Client: The target is a DUF2922 domain-containing protein from Selenomonas: MKTLKMVFTLEAGGNITYSLNDPKEGLTRKEVTDVMQTMLDKKAVESAGEIATAIKDAYIYDASRLELE

My starting antibody Fv, numbered sequentially along each chain, is: VH: QVQLQESGPGLVKPSETLSLTCTVSGYSISSYYNWGWIRQPPGKGLEWIGSIIFLLMTQYNPSLKTRVTISVDTSKNQFSLKLSSVTAADTAVYYCARLELRFYYNPDGYHIYFDIWGQGTMVTVSS VL: QSALTQPPSASGSPGQSVTISCTGTSSNSEYLEYISWYQQHPGKAPKLMIYEGSKRPSGVPDRFSGSKSGNTASLTVSGLQAEDEADYYCSSIDDNDRVVFGGGTKLTVL

Predicted starting complex, target first:
Amino acid sequence: MKTLKMVFTLEAGGNITYSLNDPKEGLTRKEVTDVMQTMLDKKAVESAGEIATAIKDAYIYDASRLELE
Amino acid sequence: QVQLQESGPGLVKPSETLSLTCTVSGYSISSYYNWGWIRQPPGKGLEWIGSIIFLLMTQYNPSLKTRVTISVDTSKNQFSLKLSSVTAADTAVYYCARLELRFYYNPDGYHIYFDIWGQGTMVTVSS
Amino acid sequence: QSALTQPPSASGSPGQSVTISCTGTSSNSEYLEYISWYQQHPGKAPKLMIYEGSKRPSGVPDRFSGSKSGNTASLTVSGLQAEDEADYYCSSIDDNDRVVFGGGTKLTVL
């Protein structure tokens, strides 16, 4: 299962991570960070009244379950 | 302000492909917001077809996934729906919509709501 | 039926309050915290009335309110007016990121 992770830095220096399941194949860092920048510009990322101010990281988390016999 | 308008044939023959386009005005489709298709059979409730999320992913209703494709043409500010192998059960009013996605923490996840809708277009599947 | 259950109809007289329920099919009430509600007049597109459980978009009167108790979300329409006669749908997302709508409630103003 693939999950897109978008990590932001908050005003006070903490982090917030947003997750989206099943991202399309072949995403580039630029495609993702462009969306993240738009989210920052619109002030659409906050946690407990603290607004995100910067992009910290973006990556695909890929994990699978192996069934035991 | 932001307006969505569905267009396409109102009559489709069984086994053929239903093809609709949503034209977005007053806003760039390549921006932050997200876009979706919803349908409503006559006299019945709303059924989600699929969504494009931040242009990063496309989600489909599992009941339709093998027959449905949603695509974007950013140069025309449009997104489209194709539904293959239609039957009478696909007769419905088809709506395009803008959606917002809001993240939350406990539990981790998000919710979706449709804040702007097109006026809808009736598609009839008939011989 | 959908995973969200609504009564098929509700009614009230002008000036009164009516509550429309939306019940999950499981005991997991977390999905109901962020429910949205849509109003649909005959022949018209749905209109968002409530999002994130209880927030109103700009232009929606404060006589429309959303709440939750246990496994049931509710839309309350106070000061009922003739124009409130419409179909109402609740909506949320499930564990698999699928959008779900309730079956709809026809509100009649007597």
């Amino acid at each position: 299962m693939k999950t897109l992770k978008m990590v932001f830095t908050l005003e006070a220096g903490g982090n917030i991570t947003y997750s989206l399941n099943d991202p399309k194949e072949g995403l580039t860092r630029k495609e993702v960070t462009d969306v993240m920048q738009t989210m920052l510009d619109k002030k659409a990322v906050e946690s407990a009244g603290e607004i995100a101010t910067a992009i910290k990281d973006a990556y695909i988390y890929d994990a699978s379950r192996l069934e035991l016999e | 302000q932001v307006q969505l308008q569905e267009s396409g044939p109102g009559l489709v023959k069984p086994s053929e492909t239903l093809s609709l386009t949503c034209t977005v005005s007053g806003y760039s489709i390549s921006s932050y917001y997200n876009w979706g298709w919803i349908r409503q059979p006559p006299g019945k409730g709303l059924e989600w077809i699929g969504s494009i999320i931040f242009l990063l992913m496309t989600q489909y209703n599992p009941s339709l996934k093998t027959r449905v494709t949603i695509s974007v043409d950013t140069s025309k500010n449009q997104f489209s729906l194709k539904l293959s192998s239609v039957t009478a059960a696909d007769t419905a009013v088809y709506y395009c919509a803008r959606l917002e996605l809001r993240f939350y923490y406990n539990p981790d996840g998000y919710h979706i709501y449709f804040d702007i809708w097109g006026q809808g277009t009736m598609v009839t599947v008939s011989s | 039926q959908s995973a969200l259950t609504q009564p098929p109809s509700a009614s009230g007289s002008p000036g009164q309050s009516v509550t429309i329920s939306c019940t999950g099919t499981s005991s997991n009430s977390e999905y109901l915290e962020y429910i949205s509600w849509y109003q649909q007049h005959p022949g018209k597109a749905p209109k968002l009335m409530i999002y994130e459980g209880s927030k109103r978009p700009s232009g929606v009167p404060d006589r429309f309110s959303g709440s939750k108790s246990g496994n049931t979300a509710s839309l309350t329409v106070s000061g009922l007016q003739a124009e409130d006669e419409a179909d109402y749908y609740c909506s949320s997302i499930d564990d698999n990121d699928r959008v779900v709508f309730g079956g709809g409630t026809k509100l009649t103003v007597l």

Consultant: All the structures and outcomes we discuss are computed, not measured.

Client: Writing H: and L: for the antibody chains and leaving target residues unprefixed, take H:L55 in CDR-H2, whose backbone hydrogen-bonds to K24. Briefly: H:L55G and binding?

Consultant: It is predicted to improve, so this becomes the working design. The K24 bond survives and H:F54 gains M39, though H:Y105 loses S47. A backbone bond needs no side chain, and glycine may let the loop settle more comfortably.

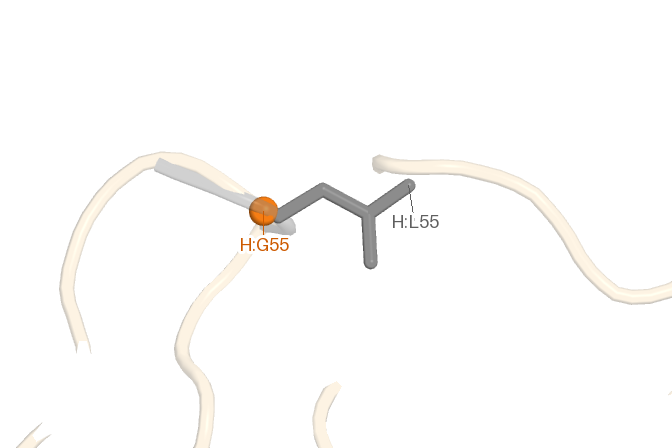
H:L55G, with the old side chain gray and the new residue orange; target residues, blue in close-ups, are too distant to appear here. Each close-up shows one of several predicted models, with close polar atoms joined by dashes; the text counts only contacts that most of the models share.

Client: H:Y32 in CDR-H1 rests on T38 and K42. H:L56 contacts L4, L27, E31, V32 and V35, and bonds backbone to backbone with K24. Does H:Y32R+H:L56I at least match the working design?

Consultant: No, it is predicted to fall far short, with no reliable placement on the target. Arginine might repel K42, or isoleucine's branching might fit the hydrophobic patch poorly.

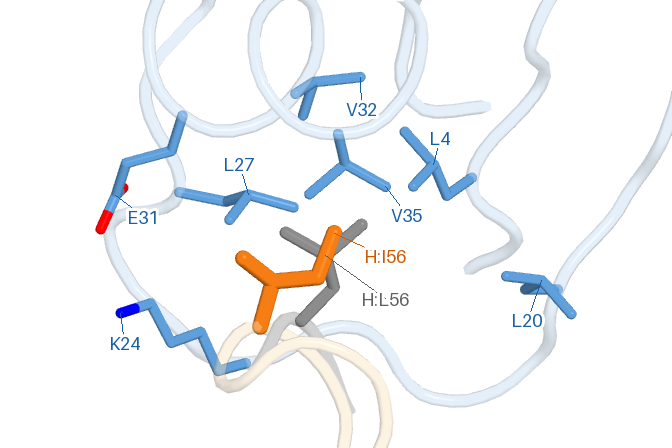
H:L56I beside L4, K24, L27, V32 and V35.

Client: H:S31 has no lasting contact, while H:F54 lies against V35 and M39. Could H:S31L+H:F54V boost affinity?

Consultant: No, predicted binding drops. Leucine finds no partner and valine only grazes V35. H:E100 gains a salt bridge to K42, but the H:G55 bond to K24 goes. Valine may be too short, although neither edit is isolated.

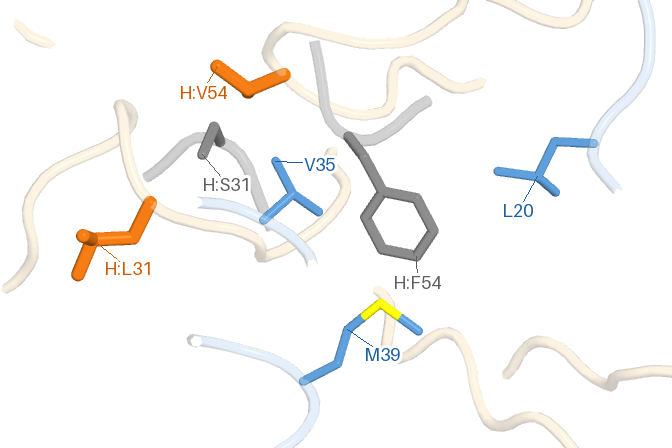
H:S31L+H:F54V with L20, V35 and M39.

Client: H:Y32 meets T38 and K42, and H:L101 in CDR-H3 brushes L20. Does H:Y32L+H:L101Y weaken binding?

Consultant: Yes, in the prediction. H:L32 keeps those contacts and adds M39. H:Y101 settles on L20, but H:I53 and H:Y110 lose it, so the larger ring may be displacing its neighbours.

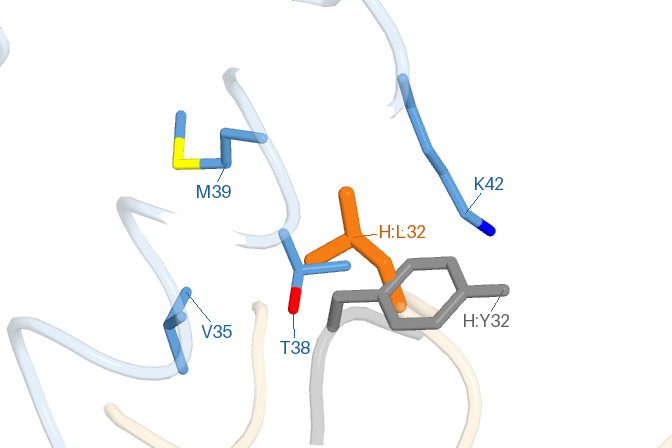
H:Y32L beside V35, T38, M39 and K42.

Client: Back to H:Y32 on T38 and K42, and H:L56 in its hydrophobic patch. Briefly: H:Y32W+H:L56Q?

Consultant: Predicted binding is severely impaired, and no dependable pose emerges. Burying a polar glutamine could be costly, but tryptophan's bulk might also be responsible.

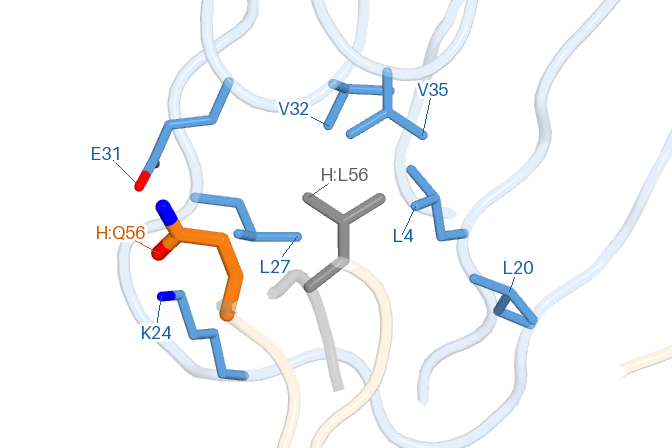
H:L56Q laid onto the earlier design's pose, near L4, L27, V32 and V35.

Client: H:Y27 makes no regular contact, and H:Y110 leans on L20. Does H:Y27S+H:Y110R clear the working design's bar?

Consultant: No, it is expected to fall short. H:S27 stays uninvolved, while H:R110 trades L20 for a hydrogen bond to the S19 backbone. That may be a poor exchange, or losing H:Y27 may unsettle its loop.

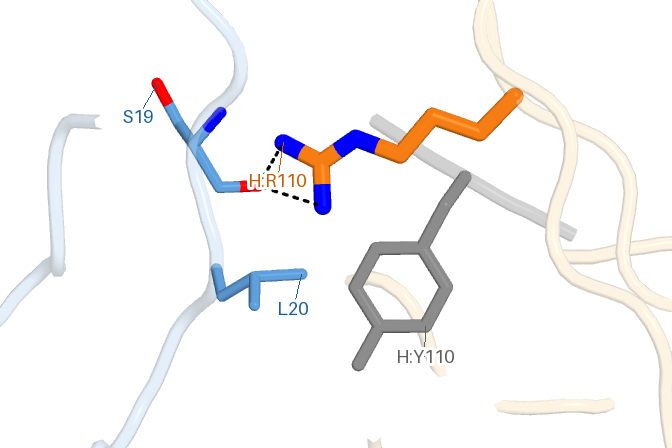
H:Y110R beside S19 and L20.

Client: Could H:Y110F alone, at that same L20 contact, boost binding?

Consultant: No, it likely reduces it. Phenylalanine only skims S19 and L20, and H:L56 loses E31. Tyrosine's hydroxyl may help position the ring, though it shows no hydrogen bond to the target.

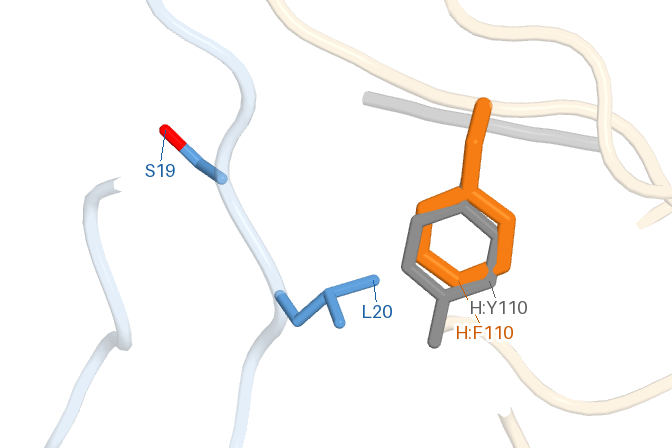
H:Y110F beside S19 and L20.

Client: Does H:Y32S, replacing the ring against T38 and K42, weaken binding?

Consultant: Yes, it is predicted to. Serine hardly reaches T38 and loses K42, although H:F103 gains M39. This single edit suggests that a hydroxyl is not enough without the ring's broad surface against the helix.

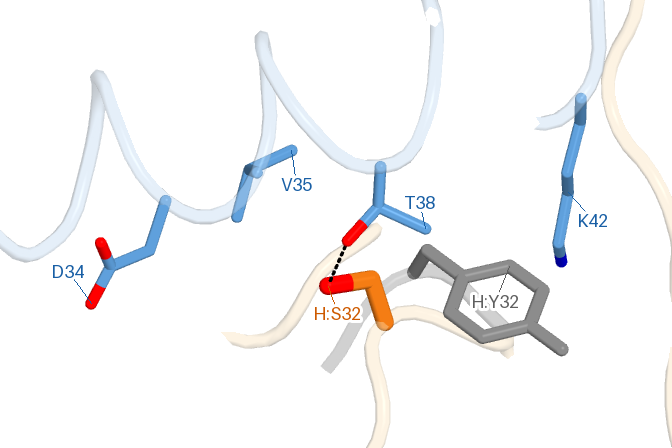
H:Y32S with D34, V35, T38 and K42.

Client: H:S31 has no steady partner, and H:Y32 has T38 and K42. Briefly: H:S31E+H:Y32K?

Consultant: Modelled binding is greatly impaired, with no trustworthy pose. Lysine could repel K42, and glutamate could sit badly near the acidic E31 and D34, but both explanations are guesses.

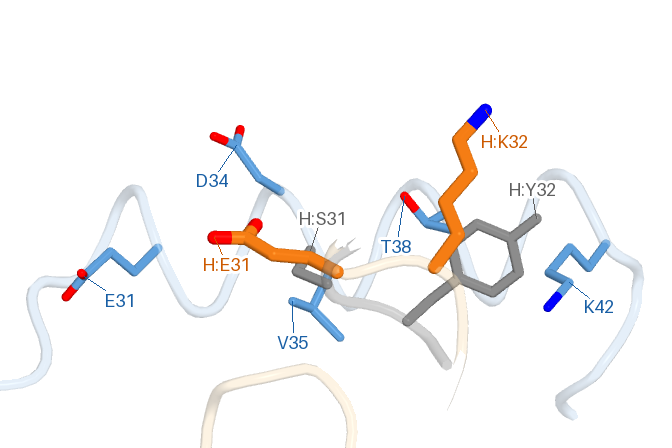
H:S31E+H:Y32K with E31, D34, T38 and K42.

Client: H:Q59 in CDR-H2 just brushes N21, and H:H111 has no stable contact. Is H:Q59Y+H:H111L at least as good as the working design?

Consultant: Yes, it is predicted to surpass it and becomes the working design. H:Y59 lies against N21 and hydrogen-bonds to its backbone, while H:I53 loses L20. H:L111 gains no contact, so tyrosine is the likelier contributor, though this pair cannot establish that.

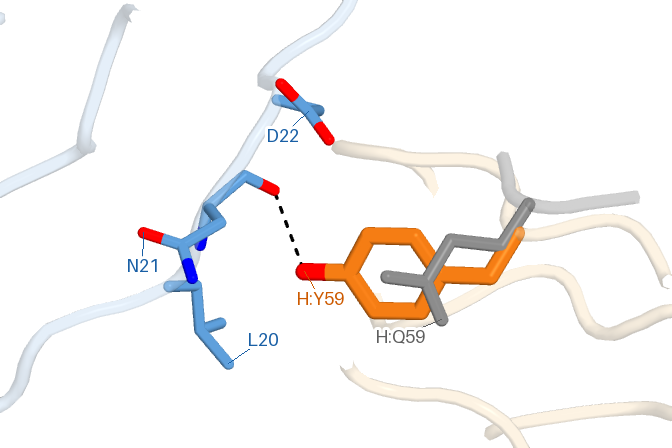
H:Q59Y beside L20, N21 and D22.

Client: H:F103 in CDR-H3 sits on Y18 and L20. Could H:F103Y boost affinity?

Consultant: No, it likely lowers it. Tyrosine keeps Y18 but trades L20 for S19, and H:Y105 gains a hydrogen bond to the T17 backbone. The added hydroxyl may pull the ring off a hydrophobic contact worth more than that bond.

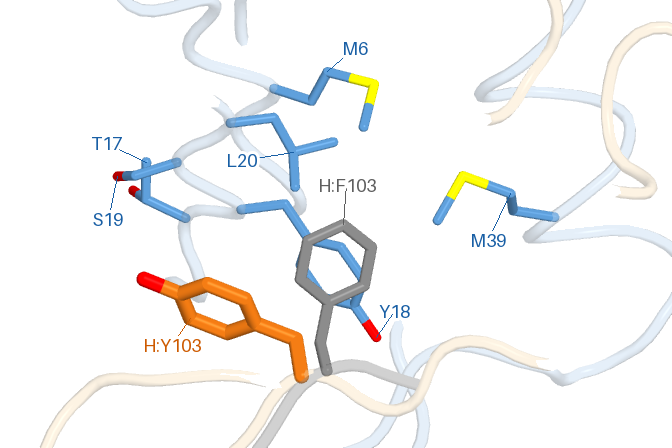
H:F103Y with M6, Y18, S19 and L20.

Client: H:Y59 now touches and hydrogen-bonds to N21. Does reverting it with H:Y59Q weaken binding?

Consultant: Yes, predicted binding weakens, and glutamine holds no steady contact. Because H:L111 stays in place, this isolates the tyrosine's value, probably its combination of a flat ring and a well-placed hydroxyl.

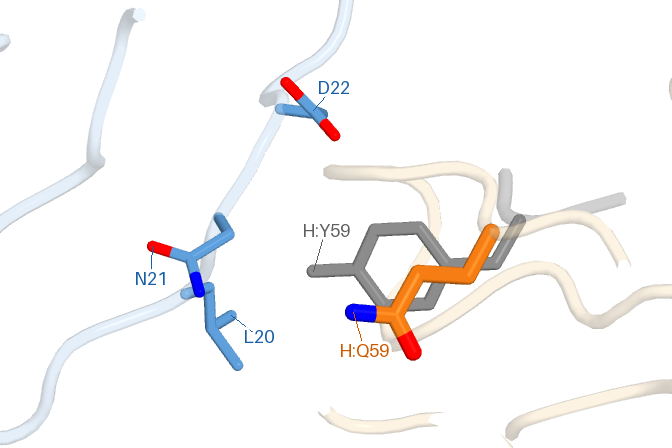
H:Y59Q beside L20, N21 and D22.

Client: H:Y33 hydrogen-bonds to K42, and H:M57 contacts L4, L20 and P23. Briefly: H:Y33D+H:M57A?

Consultant: A large predicted improvement, making this the working design. H:D33 has no steady contact, so a salt bridge does not explain it. H:A57 only skims N21 through K24, while H:L56 gains L4 and L20 and H:I53 regains L20. H:F54 loses L20 and H:L56 loses E31. Removing methionine may let H:L56 seat deeper, but the credit belongs to the pair.

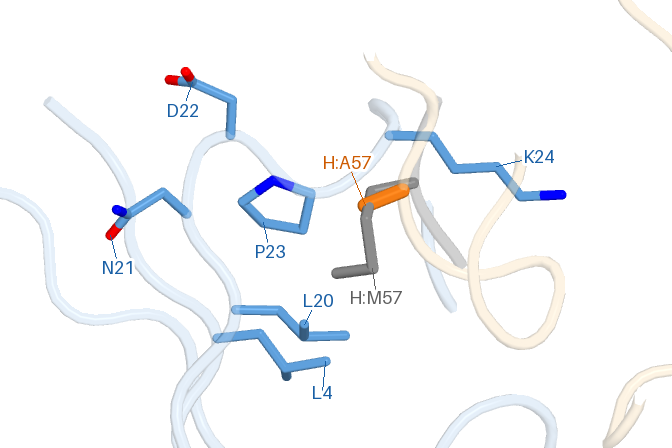
H:M57A with L4, L20, N21, P23 and K24.

Client: H:F103 now covers M6, Y18 and L20. Does H:F103L meet the working design's standard?

Consultant: No, it is computed to fall short. Leucine touches Y18 and M39 and makes a backbone hydrogen bond to Y18, but gives up M6 and L20. Like tyrosine, it loses L20, suggesting that phenylalanine's nonpolar ring fits this spot particularly well.

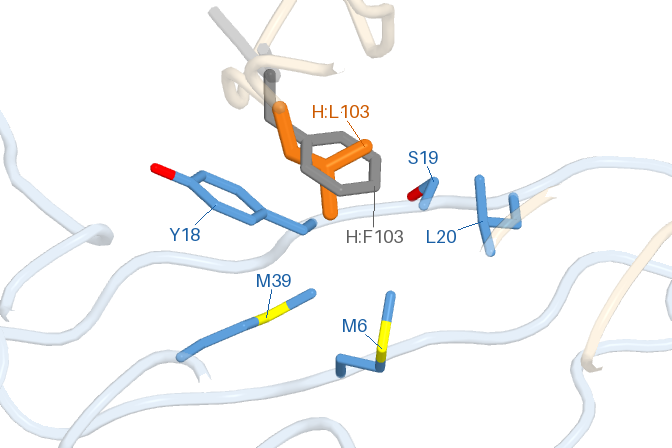
H:F103L with M6, Y18, L20 and M39.

Client: H:L56 nestles among L4, L20, L27, V32 and V35 and bonds to the K24 backbone. H:D108 grazes T17 and S19. Could H:L56G+H:D108Q boost binding?

Consultant: No, it likely reduces it sharply, and no credible pose remains. Glycine would leave the hydrophobic patch unfilled, which seems the likelier cause, though the other edit may contribute.

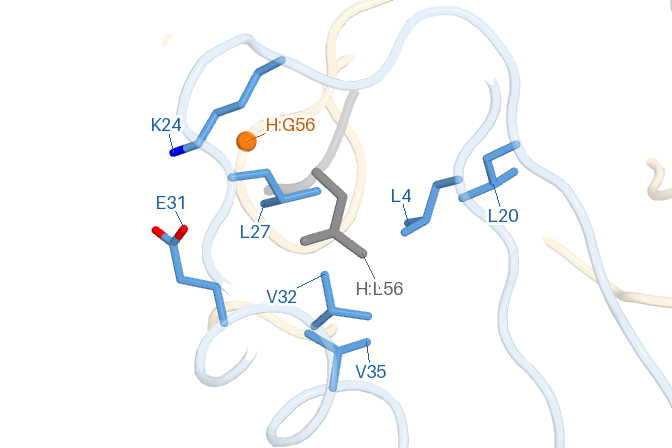
H:L56G beside L4, L20, L27, V32 and V35.

Client: H:F54 rests on V35 and M39, and H:Y59 holds N21. Does H:F54L+H:Y59F weaken binding?

Consultant: Yes, according to the prediction. H:L54 keeps V35 but loses M39, as valine did. H:F59 touches L20 and N21 but has no hydroxyl for the backbone bond. Either loss could matter.

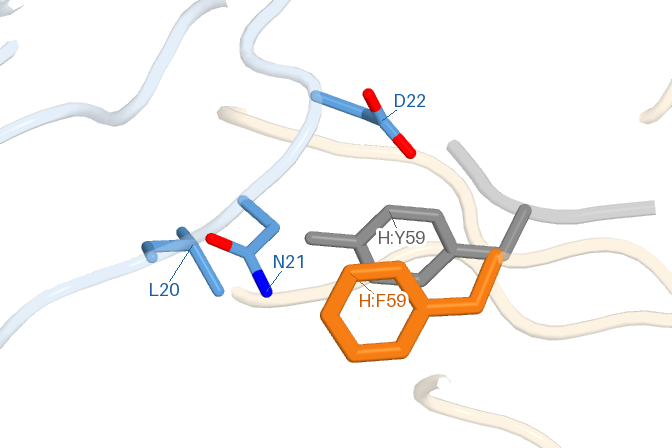
H:Y59F beside L20, N21 and D22.

Client: Which design comes out best overall?

Consultant: The one carrying H:Y33D+H:L55G+H:M57A+H:Q59Y+H:H111L. It is predicted to bind far better than the start, with a confidently modelled interface: VH: QVQLQESGPGLVKPSETLSLTCTVSGYSISSYDNWGWIRQPPGKGLEWIGSIIFGLATYYNPSLKTRVTISVDTSKNQFSLKLSSVTAADTAVYYCARLELRFYYNPDGYLIYFDIWGQGTMVTVSS VL: QSALTQPPSASGSPGQSVTISCTGTSSNSEYLEYISWYQQHPGKAPKLMIYEGSKRPSGVPDRFSGSKSGNTASLTVSGLQAEDEADYYCSSIDDNDRVVFGGGTKLTVL

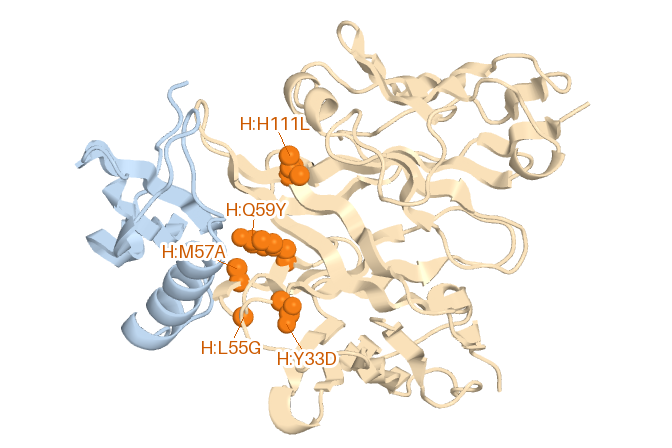
The final complex, with the target pale blue, the binder pale orange and side chains that differ from the start as orange spheres.

Client: So what does this target want from a binder?

Consultant: The predictions favor closely fitted hydrophobic side chains, supported by backbone hydrogen bonds. H:L56 fills the patch formed by L4, L20, L27, V32 and V35, and both it and H:G55 bond to K24 through their backbones. Every variant replacing H:L56 loses its pose, although each carries a second edit.

Around it, they favor aromatic rings: H:Y32 on T38, M39 and K42, H:F54 on V35 and M39, H:F103 on M6, Y18 and L20, and H:Y59 bonding to the N21 backbone. Tyrosine also beats phenylalanine at H:110. H:I53 on L20, H:Y105 on I16 and L:D97 bonding to N21 complete the interface, but none is varied, and L:D97 sits near the like-charged D22.

Small residues suit H:55 and, alongside H:D33, H:57. The predictions argue against shrinking the contacting rings, against trading L20 packing for a hydrogen bond and, more tentatively, against a positive charge at H:32 beside K42.